# Fitting a helical minibinder to a response regulatory domain

A protein surface that mixes charged and oily groups poses an awkward chemical problem. A binder gains by covering the oily parts, but in doing so it pulls water away from nearby charges, which then need new partners. Here such a surface, mostly helix with some loop, belongs to a response regulatory domain-containing protein from Acidobacteriota.

Target sequence: MKPLNVVIAQRECKTAETLARDLQNHFKMIAVARDLEEMRRTVPKHRADVAIIDLEAASLIEVDQLRREYPELTIVCTHRLADEGMWQAALSSGAQDCCHPSDVRSIVLAASRTQVMSRTTAA

Starting design, an 85-residue minibinder: SEEELRERQAEVLRNILIEAASIIEDFRAYKRAGASPEELRERAEFIIDAVRPKIIYRMEAAGFPPEEIRKMVDEFVDGMKRELQ

Folding the sequences together gives this model.
Amino acid sequence: MKPLNVVIAQRECKTAETLARDLQNHFKMIAVARDLEEMRRTVPKHRADVAIIDLEAASLIEVDQLRREYPELTIVCTHRLADEGMWQAALSSGAQDCCHPSDVRSIVLAASRTQVMSRTTAA
Amino acid sequence: SEEELRERQAEVLRNILIEAASIIEDFRAYKRAGASPEELRERAEFIIDAVRPKIIYRMEAAGFPPEEIRKMVDEFVDGMKRELQ
Repeated sequence: MKPLNVVIAQRECKTAETLARDLQNHFKMIAVARDLEEMRRTVPKHRADVAIIDLEAASLIEVDQLRREYPELTIVCTHRLADEGMWQAALSSGAQDCCHPSDVRSIVLAASRTQVMSRTTAA
Repeated sequence: SEEELRERQAEVLRNILIEAASIIEDFRAYKRAGASPEELRERAEFIIDAVRPKIIYRMEAAGFPPEEIRKMVDEFVDGMKRELQ
């Protein structure tokens, strides 16, 4: 179990519950936020190390804003159609990765990596 | 067109290589933090299991032939194994 605190924001409650269950043995604490507004309050409340954000629940502009507000926060984006273009756009906005929400291994890997240099991570 | 295909393939390959380098550097940091040999093997196996299918999926989607996909996967796996030595 990693000593990281995670906050999840997914558009669909069922997806959020499934993801939280799949991740529960990988992280110290997992909180679910219904939307990005709640996530912004939840990040400091739980001292979140990682935010897993559904791009159907938040825009890439909002991801960039969250990254700037919390430079130490690792952001992993999820999308059901996580193709190469969406991956590039997410990284440009400061995310560590963009994964399918069912791809537990990729999400855990992205969440547990040191924030890695990309053209946008230094913002 | 053939030009558009080659541009997409080059982009995908560059992104895979950037991501792979980043992952290997993170693994080196994990080693420097004092992970035991068993922890290193477990982490490397986890990384390989997570990354291999992504390399395959992305390269297939970009139209790479199977031989080139196998070569890229082998290079990544070998790179990770070298980090265990």

All structures and binding outcomes here are computed predictions, and none comes from an assay. Each round makes one or more replacements in the running best, which at the outset is the starting design.

## Round 1

Entry for the Glu19 to Arg variant, in the binder's first helix. Predicted verdict: impaired binder.

Glu19 sits near a like charge, the target's Asp97. Arg19 turns that repulsion into a salt bridge and also rests against the target's Trp87. However, the binder's Lys54 gives up Asp97 for the target's Asp103, and the binder's Arg43 loses its hydrogen bond to the target's Ser112. The new arginine may simply compete for an acid that already has a partner. Glu19 stays.

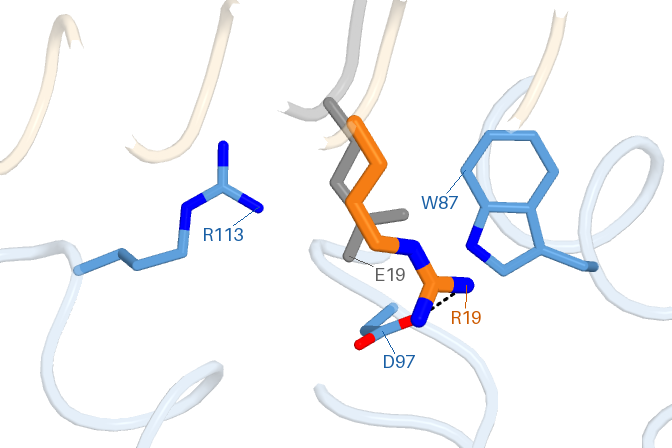
Glu19 to Arg near the target's Trp87, Asp97 and Arg113, with the old side chain gray, the new one orange and target residues blue. The close-ups each come from a single predicted structure, whose polar contacts are dashed; the text counts only contacts that most of the models share.

## Round 2

The mutant with Arg43 to Glu and Arg58 to Ala, both in the second helix, should bind the target far less avidly than the running best, according to the prediction.

Arg43 hydrogen-bonds to the target's Ser112, though it lies near the like-charged Lys2 of the target. Arg58 forms a salt bridge with the target's Glu84, which alanine cannot do. The variant has no reliable placement on the target, and the two effects cannot be separated. Both arginines stay.

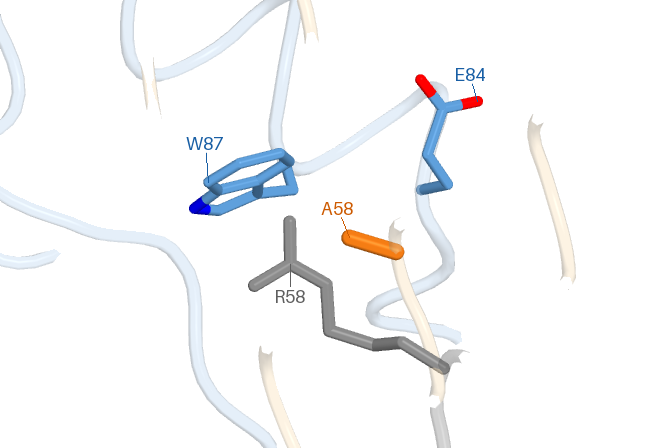
Arg58 to Ala, with the target's Glu84 and Trp87.

## Round 3

Arg58 to Gln, on its own, greatly weakens predicted binding.

Glutamine is polar and can donate hydrogen bonds, but it is shorter than arginine and uncharged. No dependable bound arrangement emerges. The inference is that the salt bridge to the target's Glu84 helps hold the binder in position. Arg58 is retained.

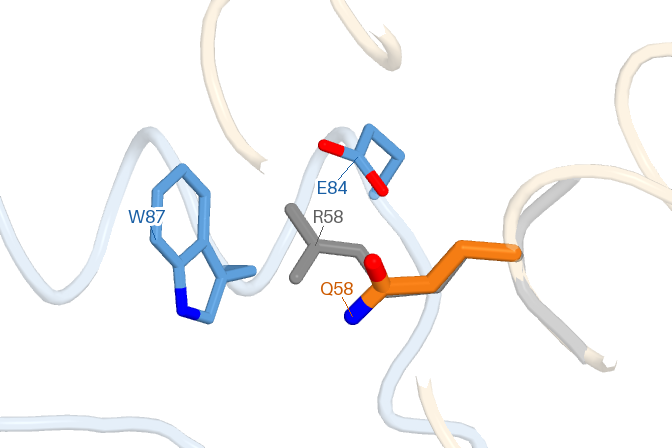
Arg58 to Gln laid onto the earlier design's pose, near the target's Glu84 and Trp87.

## Round 4

The variant with Glu11 to Tyr in the first helix and Phe46 to Leu in the second is set against the running best, and its computed binding is far inferior.

Glu11 touches and hydrogen-bonds to the target's Gln88, whereas Tyr11 lies against the target's Glu84. Phe46 spreads over the target's Arg105, Val108 and Leu109, but the smaller leucine reaches only Val108. The bond from the binder's Arg43 to Ser112 also disappears. Poorer hydrophobic coverage is a plausible cause, although either replacement could contribute. Neither is kept.

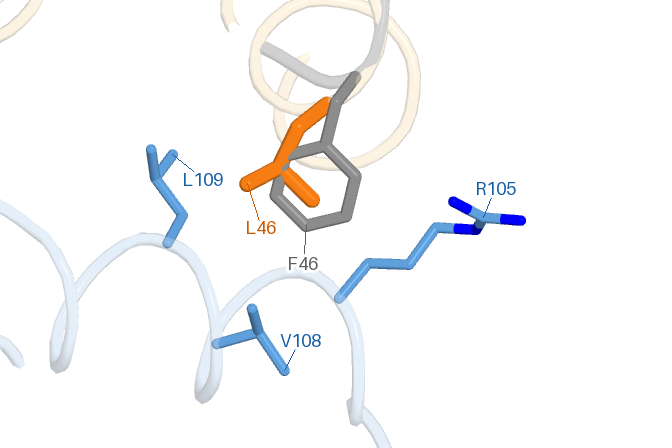
Phe46 to Leu beside the target's Arg105, Val108 and Leu109.

## Round 5

For the binder carrying Phe46 to Leu and Ala50 to Met, association with the target is predicted to be strongly disfavored relative to the running best.

These positions are a turn apart on the second helix, and both original residues touch the target's Arg105. Methionine might make up the bulk lost with the ring, but it could equally crowd a gap that suits alanine. The variant's position is too uncertain to tell. Phe46 and Ala50 remain.

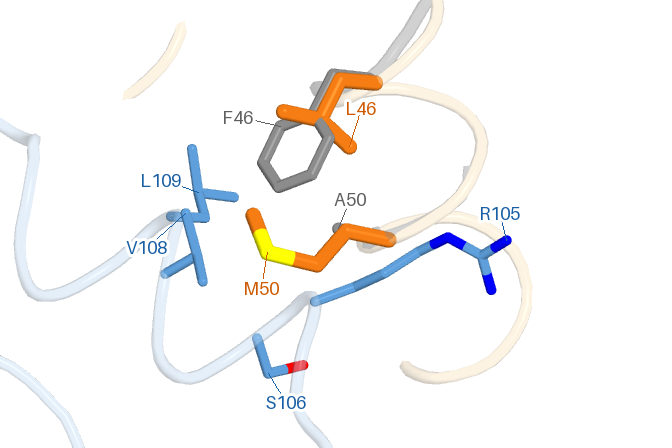
Ala50 to Met and Phe46 to Leu laid onto the earlier design's pose, with the target's Arg105, Ser106, Val108 and Leu109.

## Round 6

Entry for the Ile23 to Leu variant, in the first helix. Predicted verdict: improved binder.

Ile23 leans on the target's Arg113. Leu23 keeps that contact and adds the target's Leu109. The two side chains are isomers, but leucine branches farther from the backbone, which probably brings its methyl groups within reach of this hydrophobic patch. Leucine also tends to suit helices better. Leu23 joins the running best.

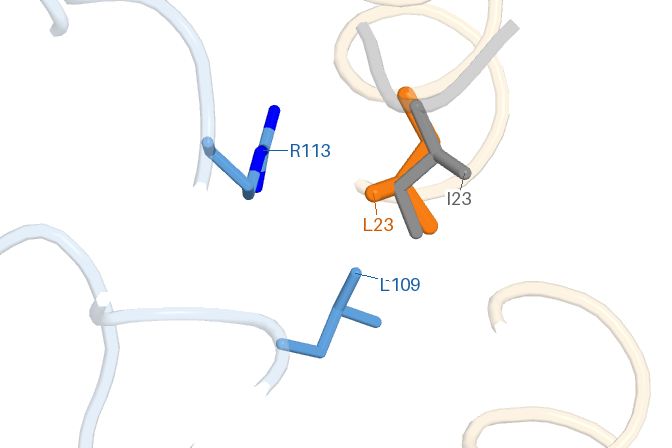
Ile23 to Leu, with the target's Leu109 and Arg113.

## Round 7

The mutant with Phe46 to Lys and Lys54 to Ser, both in the second helix, is expected to bind far less avidly than the running best.

A charged side chain replaces the ring covering the target's Val108 and Leu109, while serine cannot reproduce the salt bridge from Lys54 to the target's Asp97. Either change could be costly, and together they leave no trustworthy model of the complex. Both are dropped.

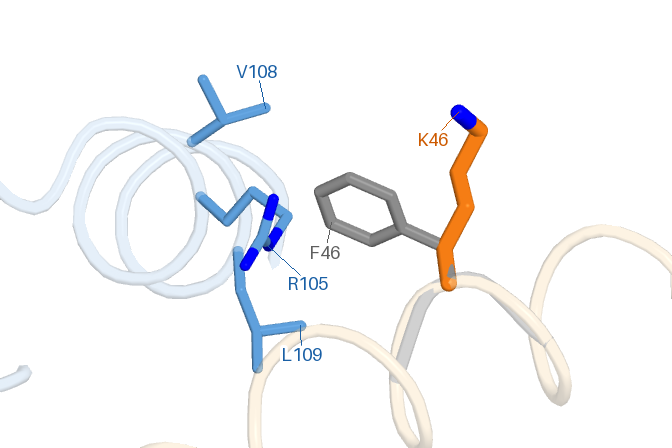
Phe46 to Lys laid onto the earlier design's pose, by the target's Arg105, Val108 and Leu109.

## Round 8

Glu11 to Trp, in the first helix, weakens predicted binding.

In the running best, Glu11 lies against the target's Glu84. Trp11 instead meets the target's Trp87, Gln88 and Leu91, and the binder shifts. Its Arg8, Val12 and Asn15 find new packing, but Asn15 loses its hydrogen bond to Glu84, and its Ser22 loses a backbone hydrogen bond with the target's Arg113. The large ring seems to gain surface at the expense of polar alignment. Glu11 stays.

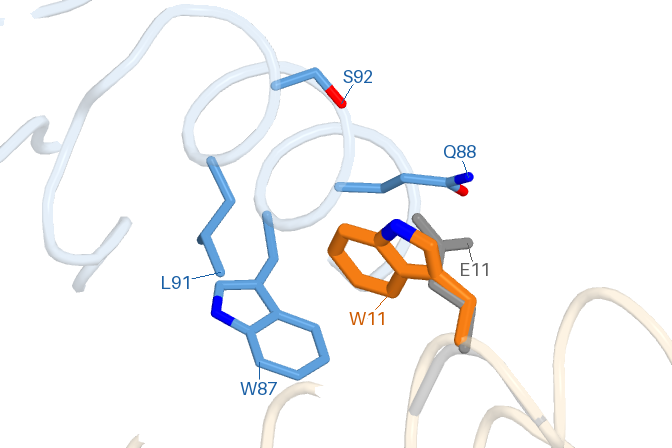
Glu11 to Trp, with the old binder laid onto the new pose beside the target's Trp87, Gln88, Leu91 and Ser92.

## Round 9

The variant with Glu19 to Met in the first helix and Lys54 to Arg in the second is set against the running best, and its modelled binding is superior.

Met19 only grazes the target's Trp87, but it removes the negative charge beside the target's Asp97. Arg54 keeps the salt bridge to Asp97 and adds a hydrogen bond to the backbone of the target's Cys98, a double role that suits its broad guanidinium group. The backbone bond involving the binder's Ser22 is lost. Either replacement may account for the gain, and both carry forward.

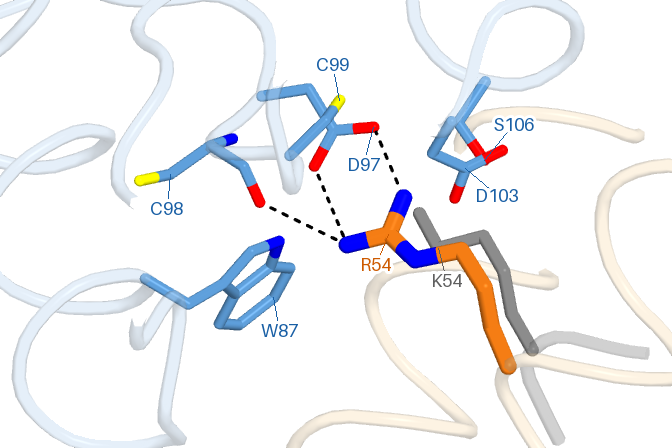
Lys54 to Arg among the target's Trp87, Asp97, Cys98, Cys99, Asp103 and Ser106.

## Round 10

For the binder carrying Ile18 to Gly and Arg32 to Thr, both in the first helix, computed association is heavily disfavored relative to the running best.

Ile18 rests on the target's Trp87, while Arg32 has no consistent partner on the target. Glycine removes the packing side chain and tends to loosen helices, making it the likelier cause, though it is not tested alone. The binder finds no convincing placement, and neither replacement is adopted.

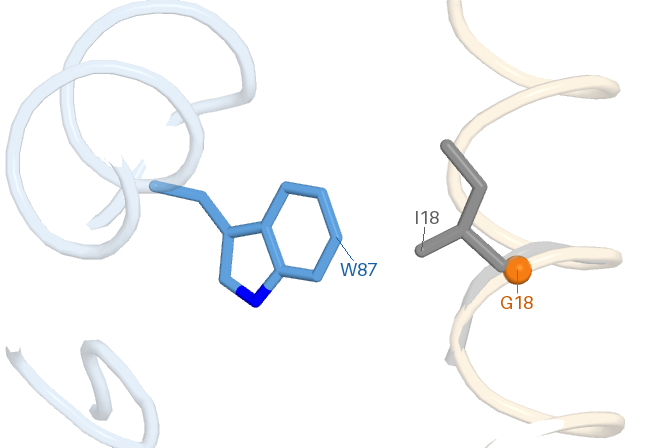
Ile18 to Gly laid onto the earlier design's pose, next to the target's Trp87.

## Round 11

Entry for the Arg58 to Gln variant, now alongside Met19, Leu23 and Arg54. Predicted verdict: severely impaired binder.

As in round 3, removing the charge that pairs with the target's Glu84 leaves the bound arrangement unresolved. The replacements adopted since then apparently cannot stand in for this salt bridge. Arg58 stays.

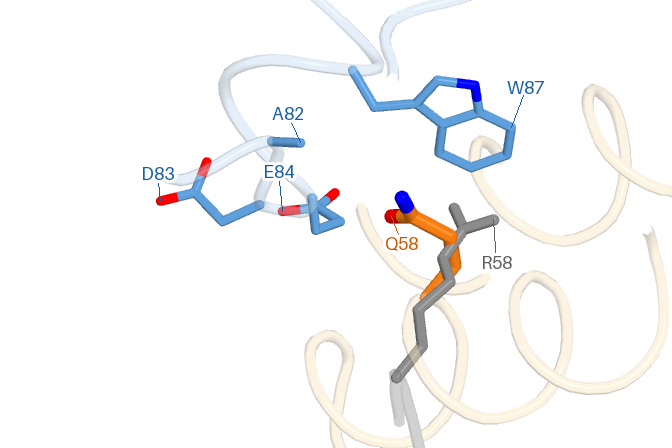
Arg58 to Gln near the target's Ala82, Asp83, Glu84 and Trp87.

## Round 12

The Met19 to His mutant should, by prediction, bind the target more avidly than the running best.

Where methionine only brushes the target's Trp87, histidine settles against it. A compact, mostly neutral ring plausibly fits the indole without repelling the target's Asp97 or competing for it. Farther along, the binder's Tyr30 gains the target's Val116 and Arg119, and its Glu39 forms a salt bridge with Arg119. Meanwhile Leu23 leaves the target's Arg113, and Phe46 leaves its Arg105. His19 is carried forward.

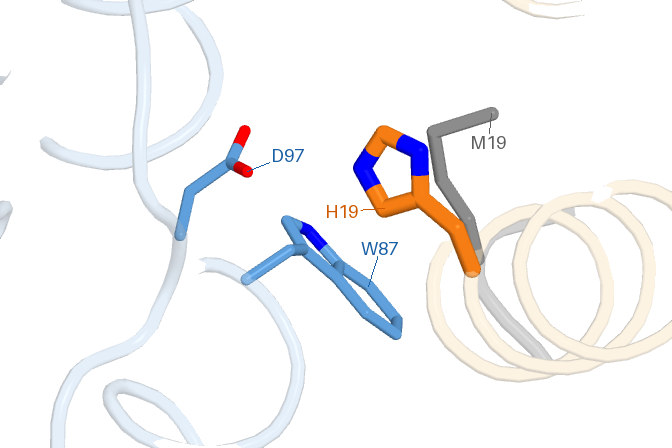
Met19 to His, with the target's Trp87 and Asp97.

## Round 13

Ala62 to Gly, at the end of the second helix, has essentially no effect on predicted binding.

Neither residue makes lasting contact with the target, so the missing methyl group probably matters little to the interface. The binder's Arg58 picks up packing against the target's Trp87 without evident benefit. Ala62 stays.

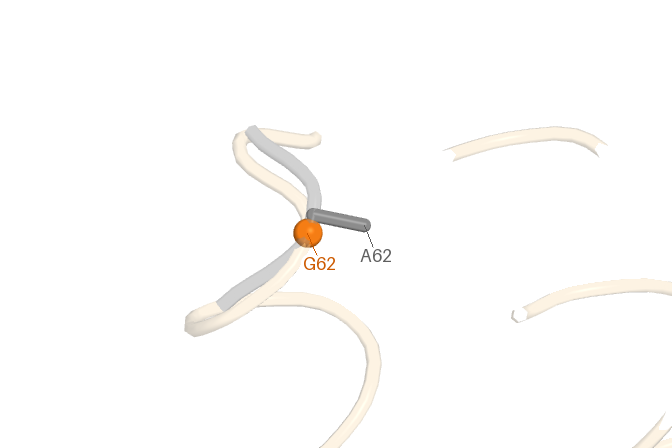
Ala62 to Gly, with no target residue close enough to draw.

## Round 14

The Asn15 to Asp variant, in the first helix, is set against the running best, and its computed binding is far inferior.

Asn15 hydrogen-bonds to the target's Glu84 and Gln88 and nestles against Trp87 and Gln88. Aspartate has nearly the same shape, but it lacks the amide donor and brings a negative charge toward Glu84. That mismatch probably explains why no credible complex appears. Asn15 is retained.

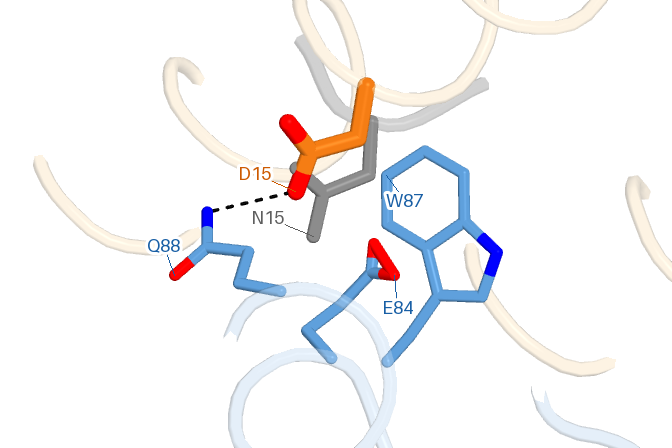
Asn15 to Asp beside the target's Glu84, Trp87 and Gln88.

## Round 15

For the binder carrying Gly63 to Asp, predicted association is on par with the running best.

This position lies in the loop after the second helix, and neither residue steadily engages the target. The added charge presumably stays in water. Gly63 remains.

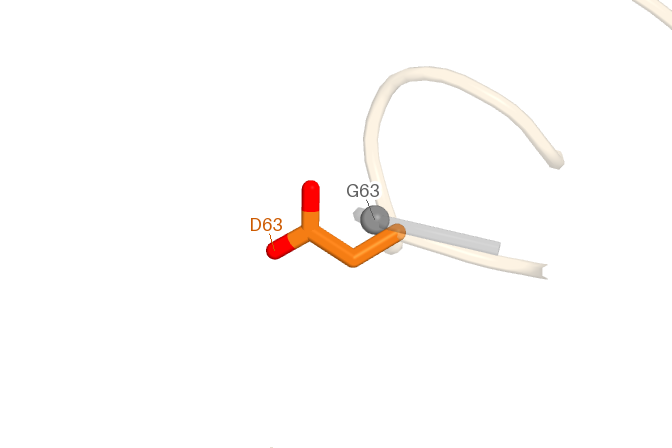
Gly63 to Asp, with no target residue near enough to show.

## Round 16

Entry for the variant with Phe46 to Ser and Arg58 to Ser, both in the second helix. Predicted verdict: greatly impaired binder.

Ser46 does not hold the target's Val108 or Leu109, and Ser58 trades the Glu84 salt bridge for packing and a hydrogen bond with the target's Gln88. The binder moves: its Glu11, Val12 and Asn15 let go of Glu84 and turn toward the target's Gln88 or Ser92. These new contacts appear to be poor compensation, though the loss cannot be divided between the replacements. Neither is kept.

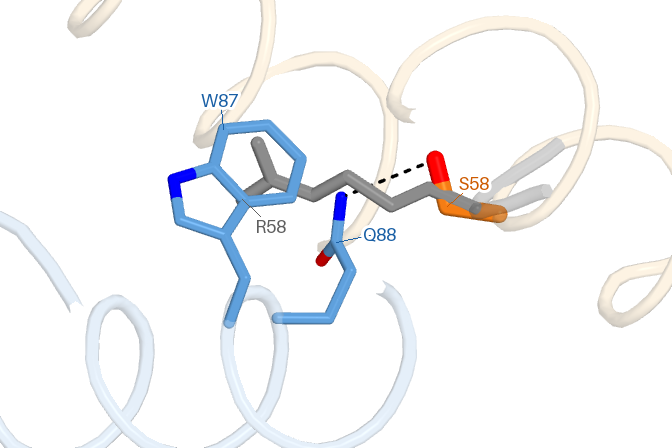
Arg58 to Ser, with the old binder laid onto the new pose near the target's Trp87 and Gln88.

## The resulting design

The best design overall comes from round 12 and differs from the start by Glu19 to His, Ile23 to Leu and Lys54 to Arg. It is predicted to bind far better than the start, with a confidently modelled interface.

Final sequence: SEEELRERQAEVLRNILIHAASLIEDFRAYKRAGASPEELRERAEFIIDAVRPRIIYRMEAAGFPPEEIRKMVDEFVDGMKRELQ

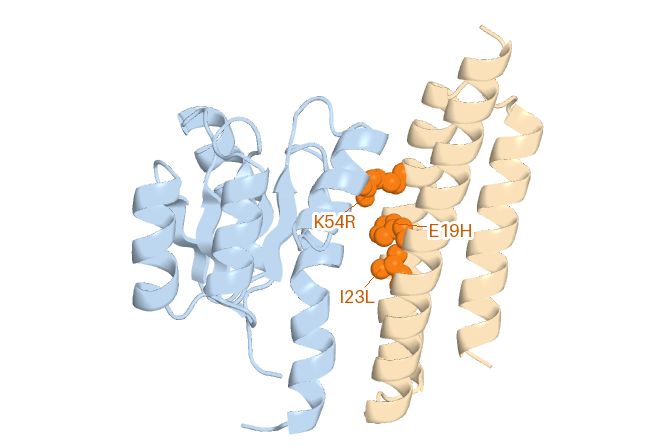
The whole final complex, with the target pale blue, the binder pale orange and side chains that differ from the start as orange spheres.

## What this target wants

The predictions favor a binder that meets the target's Glu84 with arginine at position 58 and a neutral amide donor at 15, the clearest requirements shown by single replacements. Around the target's Trp87, they favor histidine at 19, accompanied by hydrophobic Ile18. The target's Asp97 seems best served by one cationic partner, here Arg54, which also reaches the Cys98 backbone.

Over the target's Val108 and Leu109, the models favor leucine at 23, together with the ring of Phe46 and the small Ala50, although the evidence for these last two comes only from paired replacements. Further contacts join the binder's Ser22 and Asp26 to the target's Arg113, Arg43 to Ser112, Tyr30 to Val116 and Arg119, and Glu39 to Arg119.

The predictions argue against losing the charge at 58, placing an acid at 15, or putting arginine at 19 to compete for Asp97. They also disfavor a bulky ring at 11 and, less conclusively, glycine at 18 or a smaller or charged side chain at 46. Positions 62 and 63, off the interface, tolerate the replacements tried but offer no predicted gain.